Nanobody variants against a bacterial (2Fe-2S) ferredoxin

The target was a bacterial (2Fe-2S) ferredoxin, a small iron-sulfur protein. Its site comprised an alanine-rich helical surface and neighbouring strand and loop residues, bordered by charged side chains.

Target sequence: MLQQNESPYAAHVFVCTNDRDGARKSCADNNSQQVKSRLKAGVEEKGWKGIVRVSTSGCMGLCEKGANVMIYPQKIWFSEVAPDDVAAILATLAALLAED

Starting nanobody sequence: DVQLVESGGGLVQPGGSLRLSCAASGFTSSISGMGWFRQAPGKEREFIGAIVPKYGEEFYAVSEWGRFTISRDNSKNTLYLQMNSLRPEDTAVYYCAAIVIRTGLGFILIYYWGQGTLVTVSS

Folding the sequences together gives this model.
């Protein structure tokens, strides 16, 4: 039977890992796996496990601009994310959690 | 009007130090985050580090570990960047940034940028 539930996370972070079958460079080949790995490590280091979740996603409609990172329910979208940008995203997450 | 004004840039020799300042004024809401970015000639903008004022929590890009320190004067909305052991590859325009988060129908992130201060590291 269908059950309706609320998300238990204050922020759910989605990293697009869409692979375009080699027609062009994809997020998964260069940046998105490193971005995901660094985001997950940062969330764990900050003690946010259980409050912030980092997950992978397929195409969410805007995948052509390099690594994409989305934050919900806040409706924030970062494009062209490189691994060195992860600290800025973690700072943004900390600021968002502080507003709650 | 909202302003971020950087200062402290200039010419320095390799191995030297500089302290950059960013004075924030005209904000009517609490600043949710402040940080430093840089852009070297011919390169994309690069995140250096940030602080979340409410908790004083600091975030740094891995590539600048240990040489750069961000701090804030809580009473003056002034952000600092202490740069030590400077190298020629640190030559860039350094930008201060602030983010204000407004809540309502959703979360709205408003970014404010300074005009930048040039740091040149050369013999």
């Amino acid at each position: 039977m269908l059950q309706q539930n609320e998300s238990p996370y204050a922020a759910h972070v989605f990293v697009c890992t869409n692979d375009r079958d080699g027609a062009r460079k994809s997020c998964a080949d260069n940046n998105s796996q490193q971005v995901k790995s660094r985001l997950k490590a940062g969330v764990e280091e900050k003690g946010w496990k259980g409050i912030v979740r980092v997950s992978t996603s397929g195409c969410m409609g805007l995948c052509e601009k390099g690594a994409n990172v989305m934050i919900y329910p806040q409706k924030i979208w970062f494009s062209e994310v490189a691994p060195d940008d992860v600290a800025a995203i973690l700072a943004t997450l900390a600021a968002l959690l502080a507003e709650d | 009007d909202v302003q971020l004004v950087e200062s402290g840039g200039g010419l320095v020799q390799p191995g030297g130090s500089l302290r950059l300042s960013c004075a924030a004024s005209g904000f009517t809401s609490s600043i949710s985050g402040m940080g430093w970015f840089r852009q070297a000639p011919g390169k994309e903008r690069e995140f250096i580090g940030a602080i979340v004022p409410k908790y004083g929590e600091e975030f740094y890009a891995v590539s600048e570990w240990g040489r750069f320190t961000i701090s804030r004067d809580n009473s003056k909305n002034t952000l600092y960047l202490q740069m030590n052991s400077l190298r020629p590859e640190d030559t860039a325009v350094y930008y201060c940034a602030a983010i204000v988060i407004r809540t309502g129908l959703g979360f709205i992130l408003i970014y404010y940028w300074g005009q930048g201060t040039l740091v040149t590291v050369s013999s």

All structures and changes in binding came from computation, not measurement. At the start, binder Phe47, Val52, Phe59 and Ile101 lay along the target helix from Ala87 to Leu96. Binder Phe107 and Leu109, in CDR3, reached target Gln74 and Ile76 respectively, and binder Glu57 formed a salt bridge with target Lys46. Every replacement was made in the binder and judged against the parent sequence, meaning the best design up to that trial.

Trial 1. As far as binding the target went, Val52Arg was predicted to be strongly detrimental. This CDR2 valine had rested against target Ala94 and Ala95, whereas the variant could not be placed reliably on the target. A long, charged side chain probably did not fit against these small nonpolar residues.

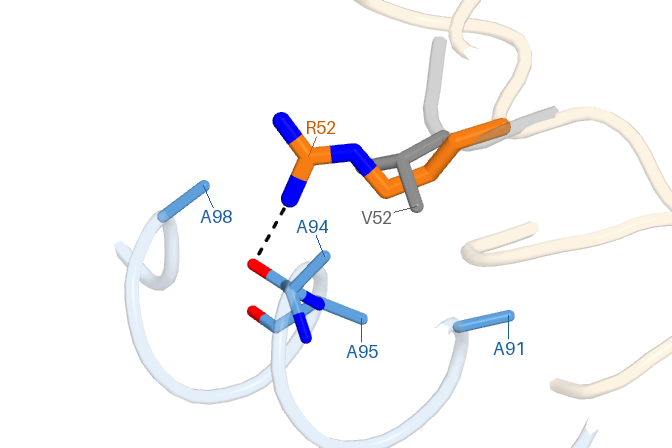
Val52Arg near target Ala91, Ala94, Ala95 and Ala98, with the old side chain gray, the new one orange and target residues blue. The close-ups each come from a single predicted structure, whose polar contacts are dashed; a bond that most other predictions lack is treated as absent in the text.

Trial 2. Predicted affinity following Gly33Ile, with the parent sequence as reference, increased. The CDR1 glycine had made no lasting contact, while isoleucine met target Ala91, Thr92 and Ala95. It apparently filled empty space over the helix, outweighing the loss of binder Val52's contact with target Ala94. The replacement was carried forward.

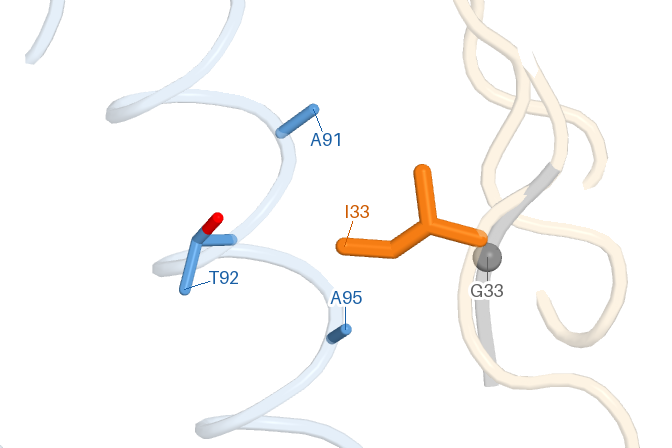
Gly33Ile with target Ala91, Thr92 and Ala95.

Trial 3. For the Phe59Asp variant, the modelled strength of binding shrank. The CDR2 ring had covered target Lys46, Ala87, Leu90, Ala91 and Ala94, and aspartate held none of them. The binder shifted, and its Glu57 salt bridge broke. A short carboxylate seemed a poor match for this largely nonpolar patch.

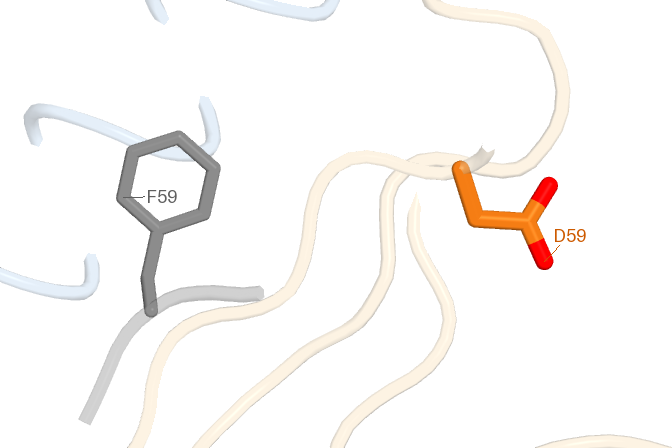
Phe59Asp, with the old binder laid onto the new pose and no target residue close enough to draw.

Trial 4. For target binding, Ile33Leu with Glu58Asp was computed to be about neutral. Leucine kept target Ala91 but lost Thr92 and Ala95. In CDR2, Asp58 formed a backbone hydrogen bond to target Lys46, which the glutamate had only grazed. Gains and losses may have cancelled, and the parent sequence was retained.

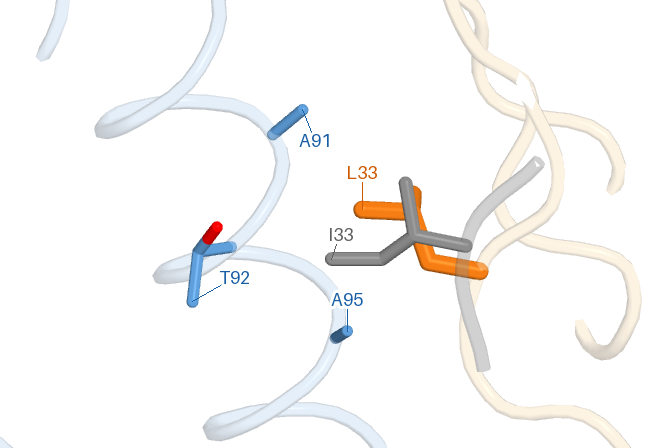
Ile33Leu with target Ala91, Thr92 and Ala95.

Trial 5. Following Phe107Tyr, predicted affinity rose above that of the parent sequence. Both residues lay against target Gln74, Ile76 and Leu96 and made a backbone-to-backbone hydrogen bond with Gln74, so local contacts did not explain the gain. Among several changes elsewhere, binder Tyr55 left target Ala98 to pack and hydrogen-bond with Trp48, which may have helped. Tyr107 was kept.

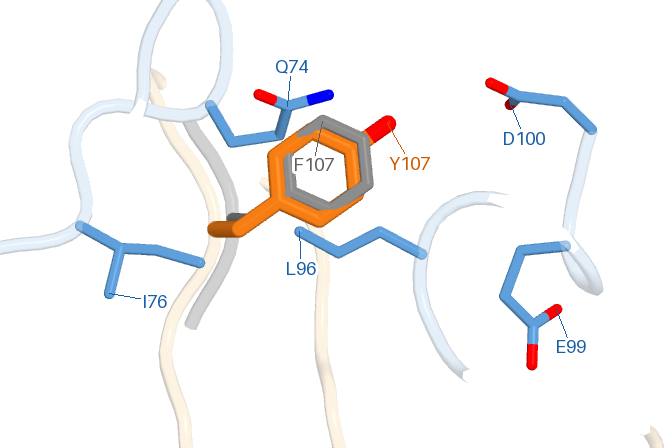
Phe107Tyr with target Gln74, Ile76, Leu96, Glu99 and Asp100.

Trial 6. For the Lys54Asn variant, predicted binding strength persisted. The CDR2 lysine's salt bridge with target Glu99 gave way to faint contact with Ala98 and Glu99. That bridge appeared to be worth little, as is common when water competes for the charges. Lysine stayed.

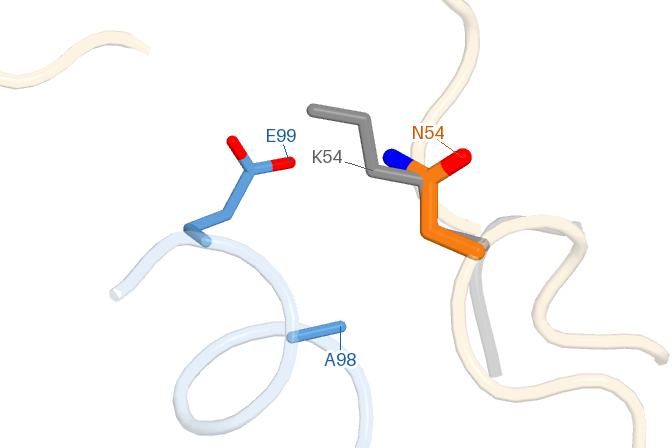
Lys54Asn with target Ala98 and Glu99.

Trial 7. In terms of modelled binding, Ile101Ala was severely detrimental. The CDR3 isoleucine had leaned on target Leu96, while alanine found no stable partner. Binder Val52 also lost target Ala94 and Ala95, and binder Tyr55 lost its hydrogen bond, suggesting that the isoleucine's bulk supported the wider interface.

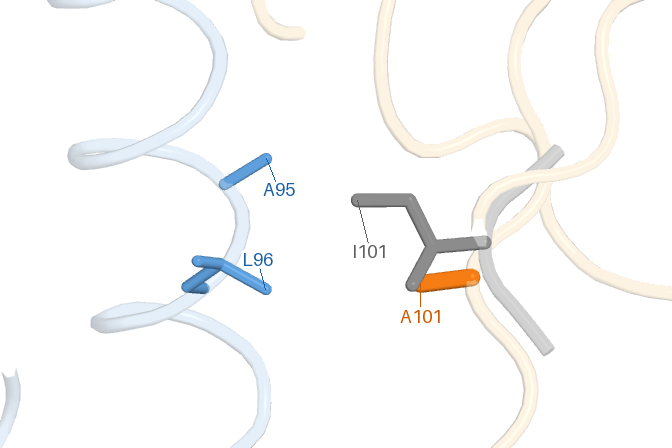
Ile101Ala with target Ala95 and Leu96.

Trial 8. Computed affinity after Ala50Leu decreased relative to the parent sequence. The CDR2 alanine had just reached target Ala91. Leucine pressed against Ala88 and Ala91, but binder Ile33 lost target Thr92. The added bulk may have disturbed neighbouring packing.

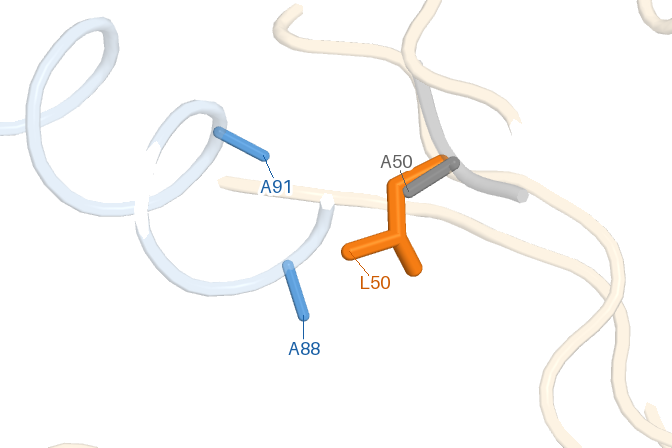
Ala50Leu with target Ala88 and Ala91.

Trial 9. For the variant combining Ser32Asp and Thr103Arg, predicted binding strength grew. In CDR3, Arg103 lay against target Glu99 and formed a salt bridge with it, where threonine had made no consistent contact. In CDR1, position 32 remained marginal, brushing target Ala95. Binder Leu109 gained target Thr92, while binder Ile101 lost target Leu96. The new charge pair was a plausible cause, although this trial did not separate the replacements. Both were carried forward.

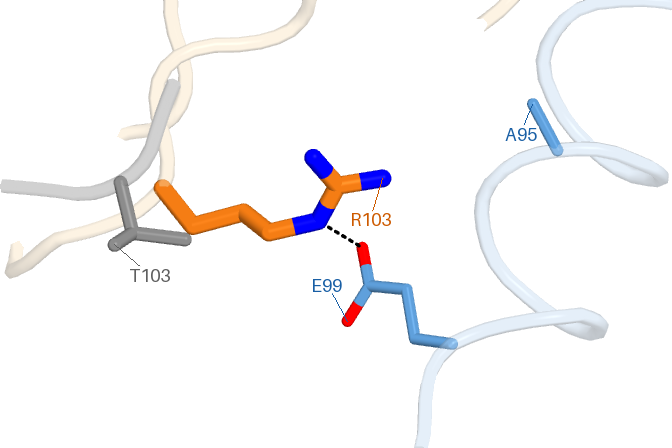
Thr103Arg with target Ala95 and Glu99.

Trial 10. As far as predicted binding went, Leu109Gln was detrimental. Leucine had nestled against target Ile76 and Phe78 on the strand and Thr92 on the helix. Glutamine offered only a hydrogen bond to Thr92, which apparently did not repay the lost hydrophobic packing.

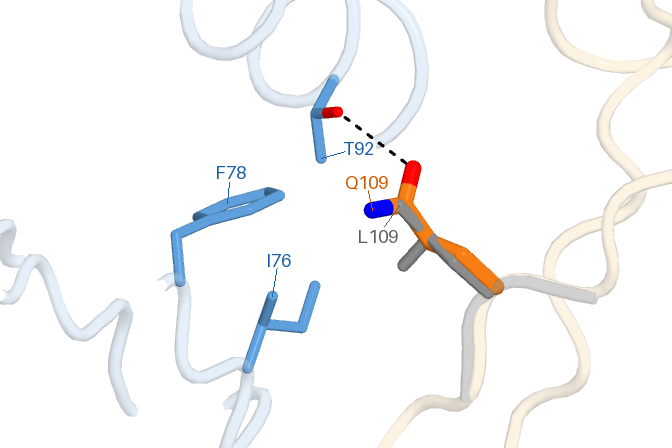
Leu109Gln with target Ile76, Phe78 and Thr92.

Trial 11. Modelled affinity following Asp32Met fell below that of the parent sequence. Methionine settled against target Ala95 and Glu99, where aspartate had hardly touched the target. However, binder Arg103 lost its salt bridge, and binder Tyr107 lost a hydrogen bond it had by then formed with target Glu99. Methionine seemed to displace better partners for that carboxylate.

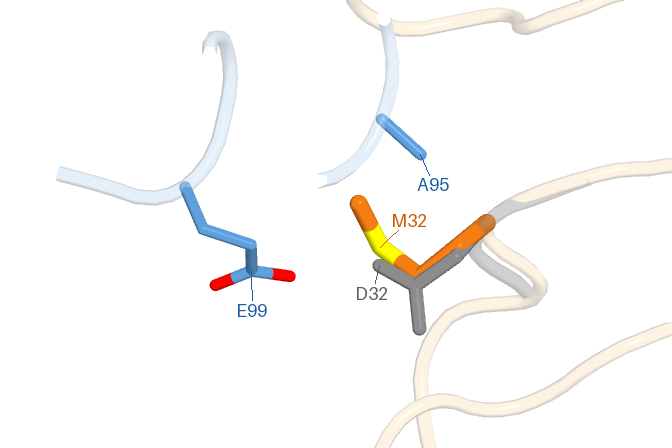
Asp32Met with target Ala95 and Glu99.

Trial 12. For the Leu109Ile variant, computed binding strength declined. Isoleucine preserved the contacts with target Ile76 and Phe78 but missed Thr92. Since the two side chains share size and nonpolar character, the position of the branch probably mattered.

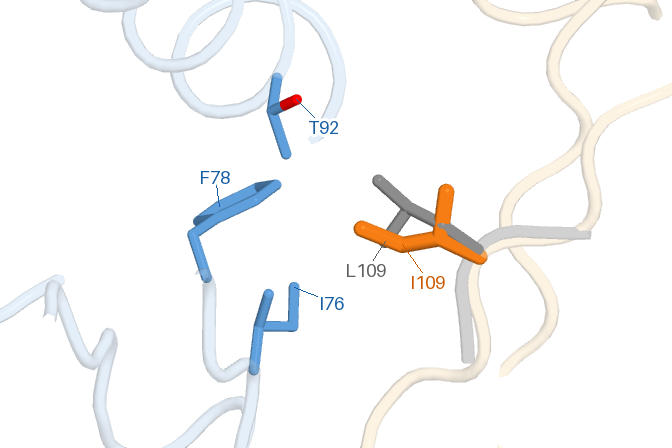
Leu109Ile with target Ile76, Phe78 and Thr92.

Trial 13. With respect to target binding, Leu109Thr was predicted to be harmful. Threonine only skimmed target Ile76 and gave up Phe78 and Thr92. It was probably too short and polar to span strand and helix.

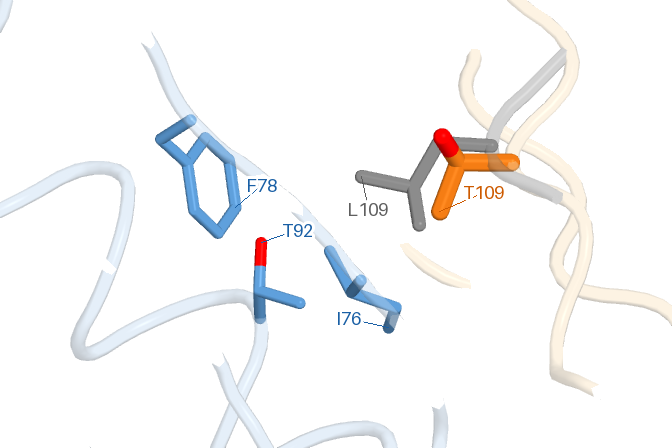
Leu109Thr with target Ile76, Phe78 and Thr92.

Trial 14. Expected affinity after Leu105Glu was maintained near that of the parent sequence. The CDR3 leucine had lightly touched target Pro73 and Lys75, and glutamate merely brushed Lys75 without forming a salt bridge. The position appeared peripheral, and the replacement was not kept.

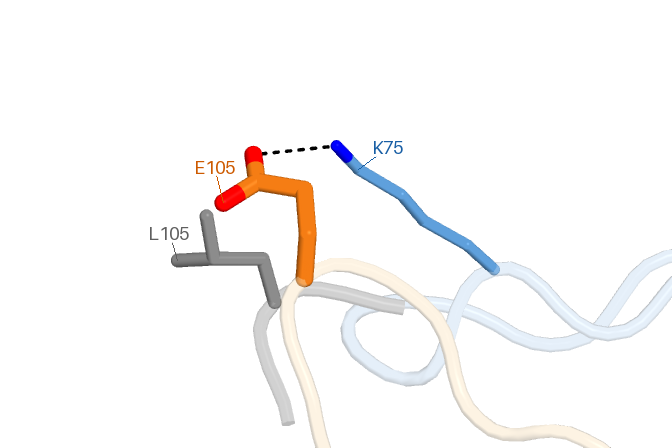
Leu105Glu with target Lys75.

Trial 15. For the variant carrying Ile33Trp and Tyr107Met, modelled binding strength shrank. Tryptophan reached target Ala88 and Ala91 and hydrogen-bonded to Thr92, but lost Ala95. Methionine retained the tyrosine's contacts except for the packing and hydrogen bond with target Glu99. Either replacement, or both, could have been responsible.

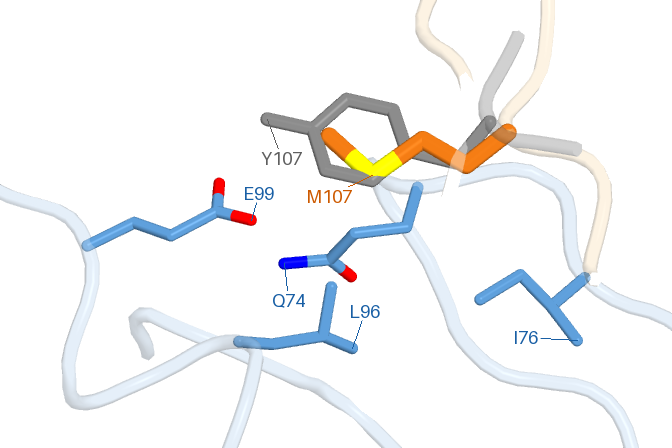
Tyr107Met with target Gln74, Ile76, Leu96 and Glu99.

Trial 16. As for computed binding, Glu57Gln with Leu109Arg was detrimental. The CDR2 salt bridge to target Lys46 became a hydrogen bond. Arginine still lay against target Ile76 and Phe78 and hydrogen-bonded to Thr92, but brought a charge to a hydrophobic patch. Both were plausible costs, and neither was tested alone.

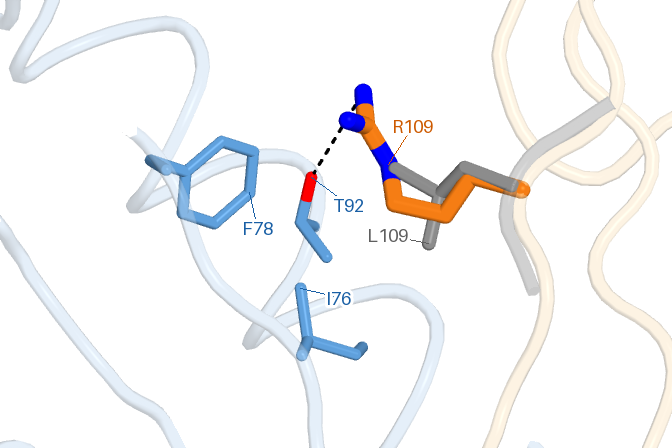
Leu109Arg with target Ile76, Phe78 and Thr92.

Trial 17. Predicted affinity following Phe59Met and Leu109Phe dropped far below that of the parent sequence. Methionine kept target Lys46, Leu90 and Ala91 but lost Ala94, while the new phenylalanine kept target Ile76 and Thr92 but lost Phe78. Binder Tyr107 also lost its backbone hydrogen bond to target Gln74. The pair remained hydrophobic, which suggested a problem of shape.

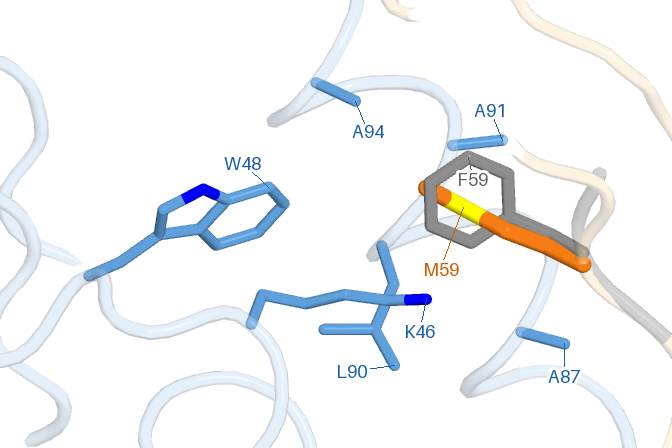
Phe59Met with target Lys46, Trp48, Ala87, Leu90, Ala91 and Ala94.

Trial 18. For the Leu105Arg variant, computed binding strength held roughly steady. Like leucine, arginine made only glancing contact with target Lys75. Tolerance of either charge suggested a side chain facing mostly solvent. The parent sequence was retained.

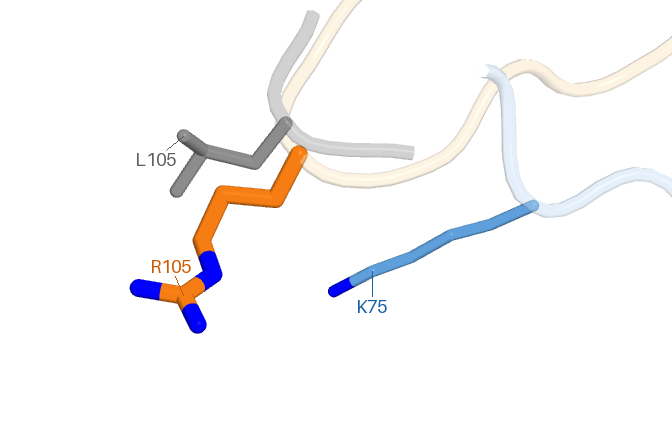
Leu105Arg with target Lys75.

Trial 19. As far as binding went, Arg103Leu with Leu109Thr was predicted to be strongly detrimental. Leu103 lost the packing and salt bridge with target Glu99, and Thr109 again scarcely reached target Ile76. Leu109Thr alone had cost less in trial 13, which supported a contribution from Arg103.

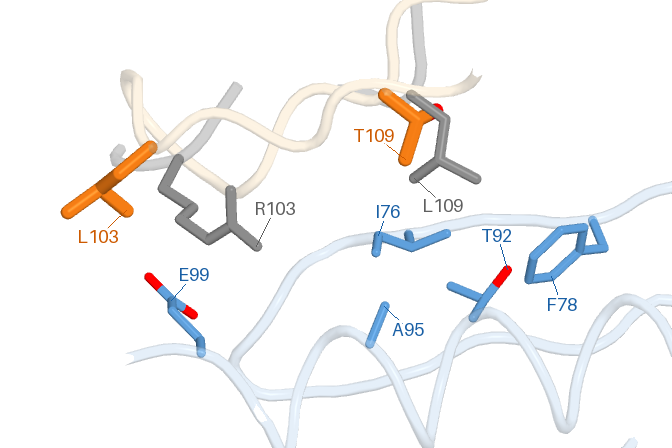
Leu109Thr and Arg103Leu with target Ile76, Phe78, Thr92, Ala95 and Glu99.

The best design was that of trial 9, carrying Ser32Asp, Gly33Ile, Thr103Arg and Phe107Tyr. It was predicted to bind far better than the start, and its interface was modelled with confidence.

Final sequence: DVQLVESGGGLVQPGGSLRLSCAASGFTSSIDIMGWFRQAPGKEREFIGAIVPKYGEEFYAVSEWGRFTISRDNSKNTLYLQMNSLRPEDTAVYYCAAIVIRRGLGYILIYYWGQGTLVTVSS

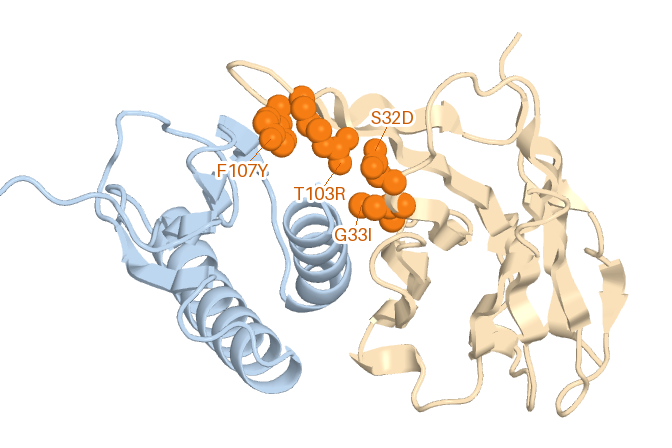
The final complex, with the target pale blue, the binder pale orange and side chains that differ from the start as orange spheres.

Overall, the predictions favored closely fitted nonpolar side chains over the target's alanine-rich helix: binder Ile33, Val52 and aromatic Phe59, alongside framework Phe47, which was never varied. They preferred a small alanine at binder position 50 and the bulk of isoleucine at 101, although Ile101 made no firm contact in the final model. Toward the target strand, they favored tyrosine at binder position 107 and, above every alternative tried, leucine at 109.

Around this core, the favored design paired binder Arg103 and Tyr107 with target Glu99, binder Glu57 with target Lys46, and binder Tyr55 with target Trp48. Binder positions 54 and 105 tolerated the replacements tried. The predictions argued against charged or polar side chains on the nonpolar patches, extra bulk at binder position 50, and methionine at 32, whose added contacts came with the loss of neighbouring polar bonds.